Researcher: The target is the phenylacetic acid degradation protein PaaD from Pseudomonadota: MLSGDKASAALGMELQNVGAGTATLSMLVRRDMVNGHNIAHGGMVFSLADTAFACACNSHNVVNVAQSCHINFTRPALLGDVLTAKAVEVTRGRRSGVYDVRVENQDGKLVALFRGQCANLNENIVET

The starting nanobody, numbered sequentially, is: QVQLVETGGGLVQAGGSLRLSCAASGRTDGIRVMAWFRQAPGTEREFVALIYRSGSAEYADSVKGRFVISRDNDKNMAYLQMNSLKSEDTAIYYCGAWAKVYDESTGRYLNYFYWGQGTQVTVSS

Computed backbone of the complex, before any changes:
Amino acid sequence: MLSGDKASAALGMELQNVGAGTATLSMLVRRDMVNGHNIAHGGMVFSLADTAFACACNSHNVVNVAQSCHINFTRPALLGDVLTAKAVEVTRGRRSGVYDVRVENQDGKLVALFRGQCANLNENIVET
Amino acid sequence: QVQLVETGGGLVQAGGSLRLSCAASGRTDGIRVMAWFRQAPGTEREFVALIYRSGSAEYADSVKGRFVISRDNDKNMAYLQMNSLKSEDTAIYYCGAWAKVYDESTGRYLNYFYWGQGTQVTVSS
Repeated sequence: MLSGDKASAALGMELQNVGAGTATLSMLVRRDMVNGHNIAHGGMVFSLADTAFACACNSHNVVNVAQSCHINFTRPALLGDVLTAKAVEVTRGRRSGVYDVRVENQDGKLVALFRGQCANLNENIVET
Repeated sequence: QVQLVETGGGLVQAGGSLRLSCAASGRTDGIRVMAWFRQAPGTEREFVALIYRSGSAEYADSVKGRFVISRDNDKNMAYLQMNSLKSEDTAIYYCGAWAKVYDESTGRYLNYFYWGQGTQVTVSS
């Protein structure tokens, strides 16, 4: 999943683990990700969580696409933080799945909670 | 595995200077970033400075212009030169490293963040 993803590579995301319905990724918060108060733009944290979600929902060797995502930011991500996003499957059916992602900093403090719903492309598109 | 050991902490008068050292050992060839964090009593640990293998550095606003981070890649050392110290700089200073290390259980290079044990810096008025 992460192989060939130019967006995740450009942000310096590193894969830690992929299992059945699970994925863990890490990312350093760089100067080019923060505002004038050294707080990472929410989109950077979202991109990390979304990438972990995508890896988890595609871990079953079927093509899935994101259908909806929601994120709550619980703590600012700051310049110099190393963020870890851990995605776990909540439920999976034939047509869709729901995944939770927890984003934590290097001290284990919660930075964001993310929930994504993905849709199985083959089960939701007629081939012909 | 990476081990980090800090030295150079101590008591110093306000306006003074102090130099911290961090020695990295173990699987050091995968260290991408070395960093300093600090924690004052009753606060969360906060970022101070980081330095890439290239020598490029970033600083927290509170220390910019007063602190200088450097590294010696051949000796696997990072240094924090702290100048114009203030009482609010009093804290335990921790060395950190973000390193890509071969993990035999997975057969992959994985990223880990390693902490030192910390060294106390006390700035008296």

Modeller: All structures and binding effects here are predicted by computation, not measured in a laboratory.

Researcher: What does Y59L/K100Q do to the nanobody?

Modeller: The candidate ranks lower, so the starting design remains our template, the best design so far. In CDR2, Tyr59 makes a backbone hydrogen bond to target Arg31, while Lys100 in CDR3 forms a salt bridge with target Glu14. The candidate has no reliable placement. Losing the charge pair may matter, but the two replacements cannot be judged separately.

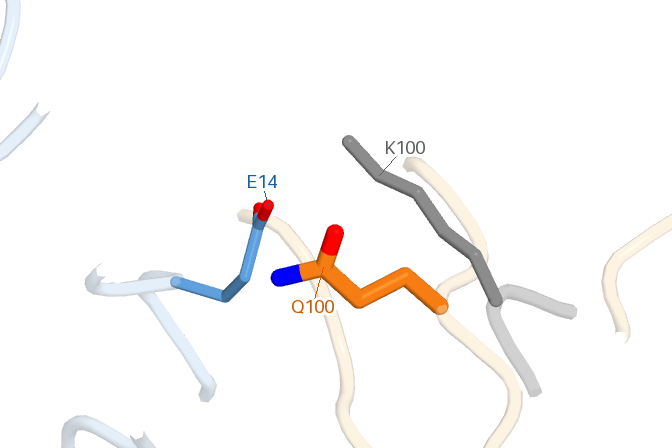
K100Q overlaid on the template's pose, with the old side chain gray, the new one orange and target Glu14 blue. The close-ups each come from a single predicted structure, whose polar contacts are dashed; the description keeps to bonds found in a majority of the models.

Researcher: What about E58I in CDR2?

Modeller: The modelled interaction gets weaker, and Glu58 stays. It lies against target Arg31 and forms a salt bridge with it. Isoleucine cannot pair with that charge, which may explain why no dependable pose emerges.

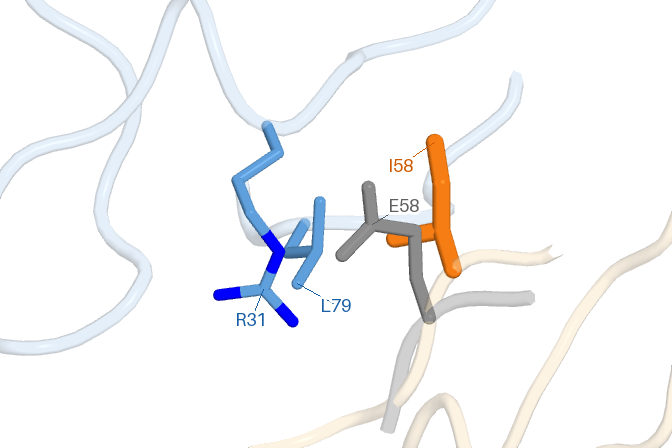
E58I beside target Arg31 and Leu79.

Researcher: And K100N/N111L, both in CDR3?

Modeller: This pair ranks lower and is dropped. In the template, Lys100 pairs with target Glu14, while Asn111 rests against that glutamate and makes a backbone hydrogen bond to target Gln16. The candidate's binding mode is uncertain. Either removing the charge or adding a hydrophobic group could suit this polar patch poorly.

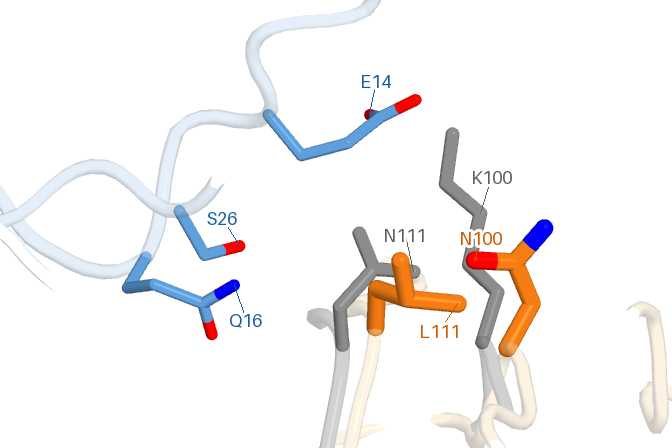
K100N/N111L overlaid on the template's pose, near target Glu14, Gln16 and Ser26.

Researcher: How does Y52L in CDR2 fare?

Modeller: The modelled interface improves greatly, making this the new template. Tyr52 sits against Leu28 on a target strand, whereas the new leucine only grazes it. Perhaps the smaller side chain lets its neighbours settle better, but the contacts alone do not explain the gain.

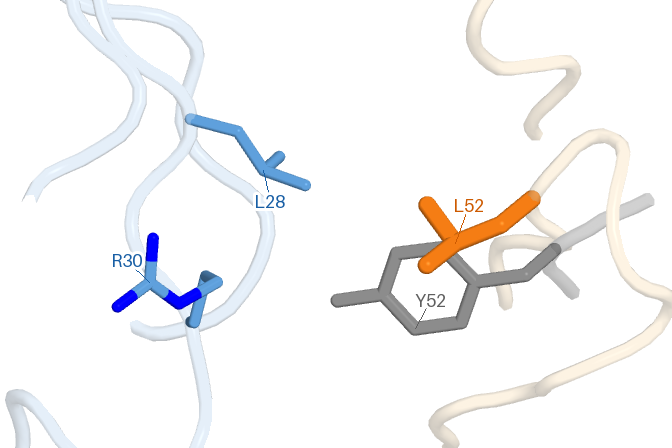
Y52L with target Leu28 and Arg30.

Researcher: What happens with L52Y/E58Y?

Modeller: It ranks far lower, and the template stands. The candidate, which cannot be placed reliably, undoes the favorable leucine replacement near target Leu28 and removes the acid that pairs with target Arg31. Both changes plausibly contribute.

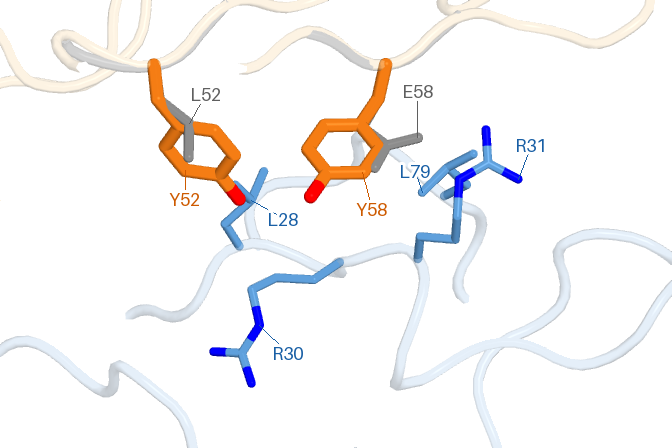
L52Y/E58Y overlaid on the template's pose, with target Leu28, Arg30, Arg31 and Leu79.

Researcher: And L50P in CDR2?

Modeller: The modelled interface deteriorates sharply, so we keep Leu50, which leans on target Leu28. With proline there is no trustworthy pose. Proline restricts the backbone and lacks an amide hydrogen, so it may distort this part of the nanobody.

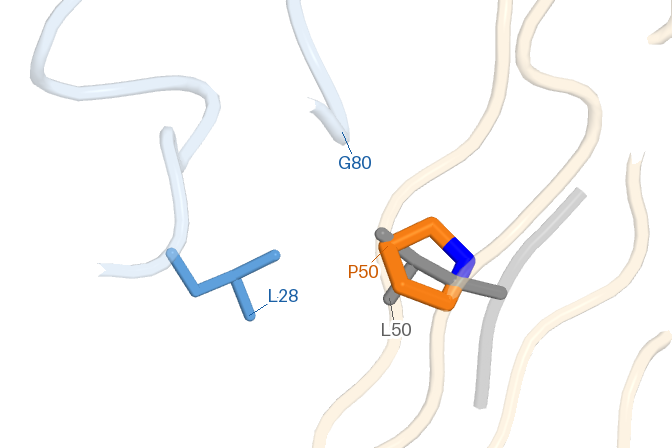
L50P near target Leu28 and Gly80.

Researcher: What does T106S do in CDR3?

Modeller: The ranking hardly moves, and Thr106 is retained. It only brushes target Asn17, and serine makes no lasting contact, so the threonine's methyl group seems to add little.

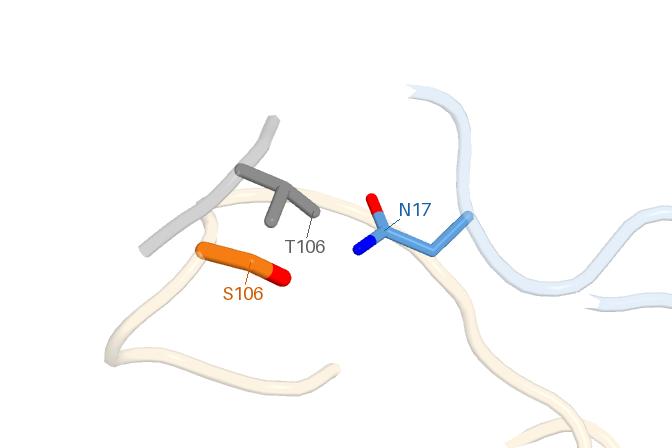
T106S beside target Asn17.

Researcher: How about W98F/Y112M in the same loop?

Modeller: The modelled interaction gets much weaker, and neither replacement is kept. Trp98 spans target Glu14, Ser26, Met27, Leu28 and Val82 and hydrogen-bonds to Ser26, while the nanobody's Tyr112 scarcely reaches target Gln16. No convincing pose remains. Phenylalanine is smaller than tryptophan and lacks its ring NH, making W98F the likelier cause, though no candidate isolates it.

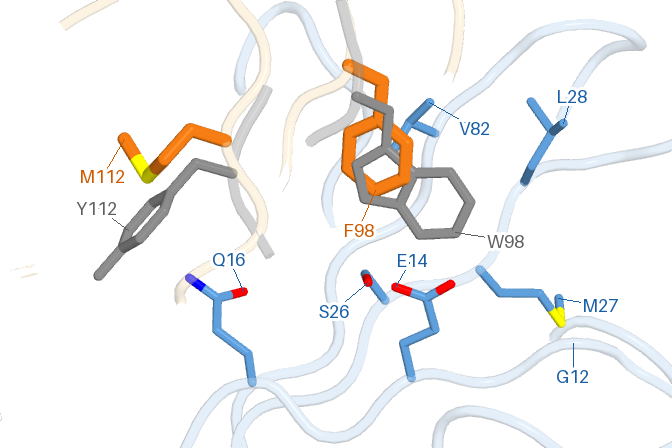
W98F/Y112M with target residues including Glu14, Gln16, Ser26, Leu28 and Val82.

Researcher: What comes of E58W?

Modeller: It ranks far below the template and is discarded. Its placement is uncertain, as in the candidates with isoleucine or tyrosine here. All three lack the negative charge facing Arg31 on a target helix, suggesting that bulk cannot substitute for the salt bridge.

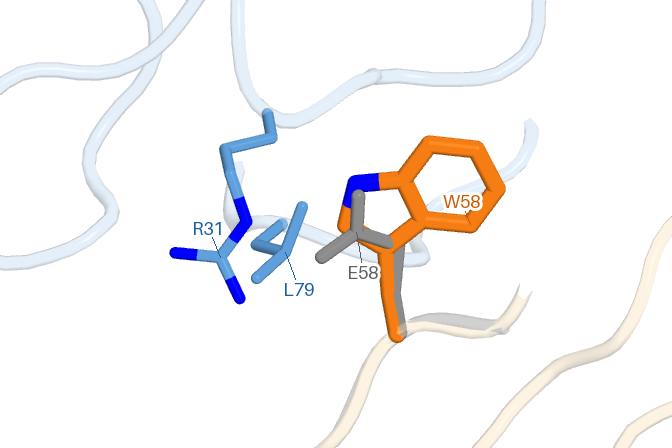
E58W overlaid on the template's pose, near target Arg31 and Leu79.

Researcher: And R32K in CDR1?

Modeller: The modelled interaction gets stronger, and this candidate becomes the template. Arg32 presses against target Glu14 and forms a salt bridge, while lysine keeps the positive charge but makes only glancing contact. That reduced contact offers no clear reason for the gain.

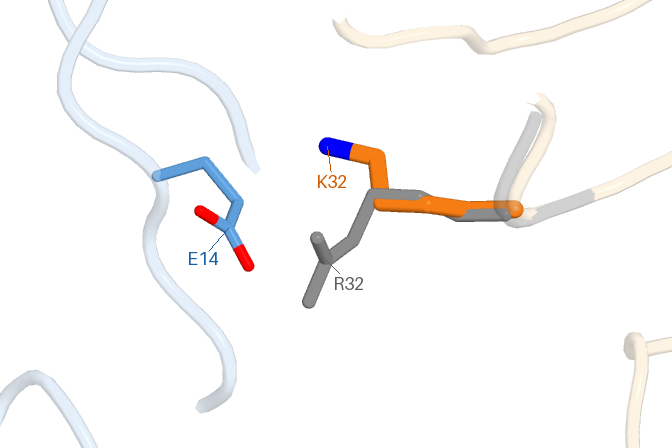
R32K beside target Glu14.

Researcher: What about L110I in CDR3?

Modeller: It ranks about level, so Leu110 stays. Either isomer rests against target Gln16. Elsewhere, Lys32 gains a salt bridge to target Glu14 and Trp98 loses its hydrogen bond to target Ser26, changes that may offset each other.

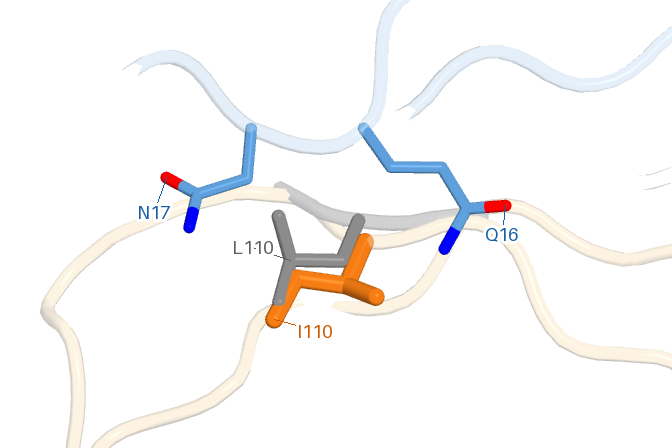
L110I with target Gln16 and Asn17.

Researcher: How does F113Q in CDR3 turn out?

Modeller: The modelled interface deteriorates badly, and the template keeps Phe113. Its ring lies against target Val82 and Gln106, whereas the glutamine candidate has no reliable pose. A flexible, polar side chain probably cannot supply the same broad hydrophobic surface.

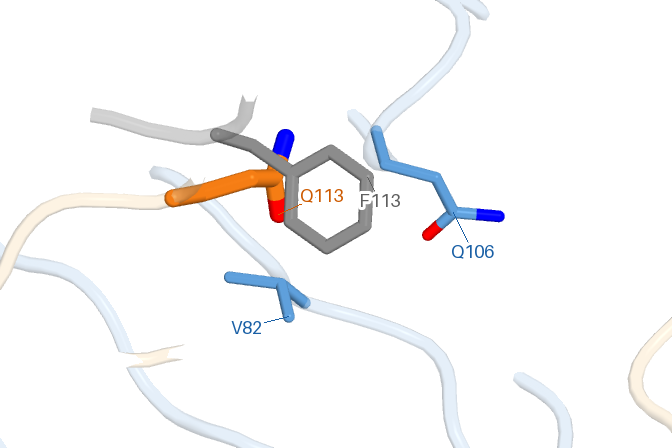
F113Q near target Val82 and Gln106.

Researcher: What happens with V33Y/L50G, across CDR1 and CDR2?

Modeller: This candidate ranks higher, and both replacements enter the template. Where Val33 only skims target Leu28, tyrosine nestles against target Leu28 and Val82 and hydrogen-bonds to the backbone of target Gly80. Gly50 gives up the leucine's contact with target Leu28, but Leu52 now settles against that residue. Glycine may make room for the ring, although this pair alone cannot apportion the credit.

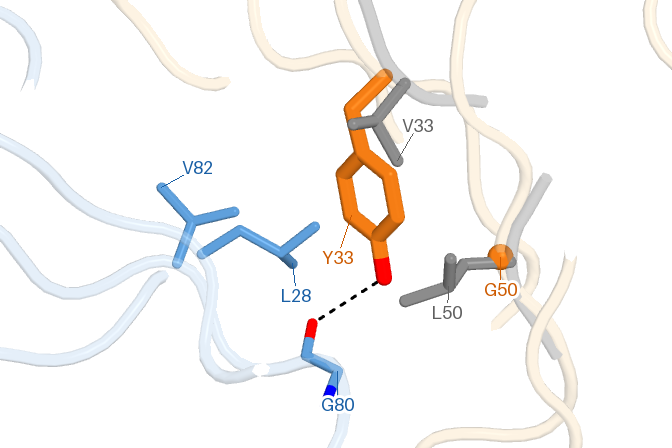
V33Y/L50G with target Leu28, Gly80 and Val82.

Researcher: And L110I/F113Y?

Modeller: The modelled interaction is essentially unchanged, so neither is adopted. Ile110 still meets target Gln16, and Tyr113 covers target Val82 and Gln106 as phenylalanine does. Together with F113Q, this suggests that the ring matters and an added hydroxyl is tolerated.

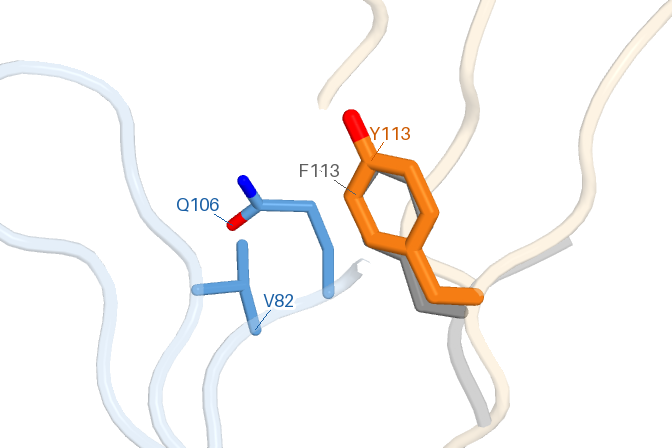
F113Y beside target Val82 and Gln106.

Researcher: What does D29S do in CDR1?

Modeller: Its rank is much the same, leaving the template as it is. Neither aspartate nor serine holds a persistent contact with the target, which fits the lack of effect.

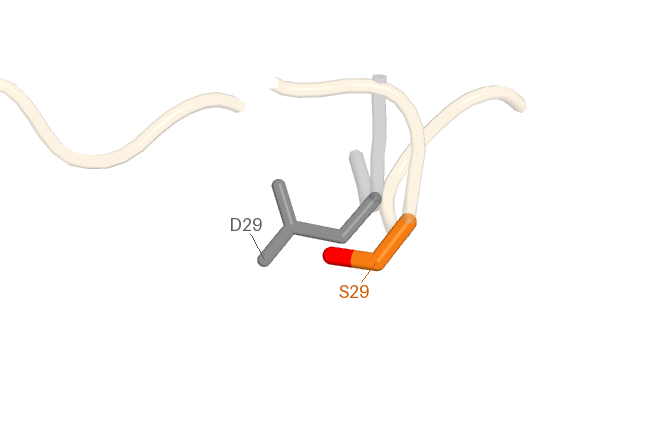
D29S, with no target residue close enough to be drawn.

Researcher: How about Y33V?

Modeller: The modelled interaction gets far weaker, so Tyr33 stays. Valine hardly reaches target Leu28 and loses the contacts with target Val82 and Gly80. Other losses follow: Leu52's packing against target Leu28, Trp98's hydrogen bond to target Ser26, and Asn111's to the backbone of target Leu15. With Gly50 present, tyrosine therefore appears to steady the wider interface.

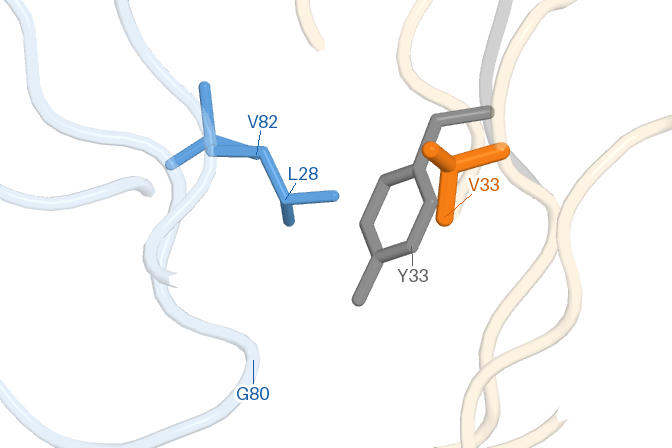
Y33V with target Leu28, Gly80 and Val82.

Researcher: Which design is best overall?

Modeller: The one carrying R32K/V33Y/L50G/Y52L, which ranks far higher than the start and has a confidently predicted interface: QVQLVETGGGLVQAGGSLRLSCAASGRTDGIKYMAWFRQAPGTEREFVAGILRSGSAEYADSVKGRFVISRDNDKNMAYLQMNSLKSEDTAIYYCGAWAKVYDESTGRYLNYFYWGQGTQVTVSS

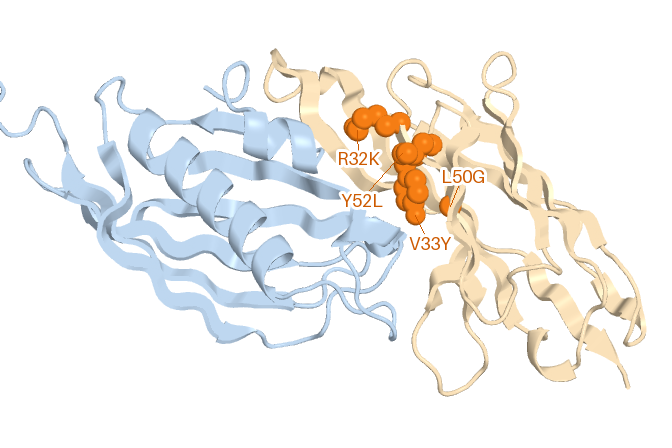
The final complex, with the target pale blue, the nanobody pale orange and the side chains that differ from the start as orange spheres.

Researcher: What does this target want from a binder?

Modeller: The predictions favor aromatic side chains over the target strands bearing Leu28 and Val82: Tyr33 and Trp98, each adding a hydrogen bond, and phenylalanine or tyrosine at nanobody position 113. Nearby, they prefer leucine to tyrosine at 52 and accept glycine at 50 alongside Tyr33.

Around that patch, they favor complementary charges, with Glu58 facing target Arg31 and lysine rather than arginine at 32 near target Glu14. Keeping the nanobody's Tyr59, Lys100 and Asn111 looks prudent, though that evidence comes from paired replacements. Framework Glu44 and Arg45 pair with target Arg75 and Asp107, but no candidate tests them.

The predictions argue against hydrophobic or aromatic residues at nanobody position 58, proline at 50, glutamine at 113, valine at 33 alongside Gly50, and probably a smaller ring at 98.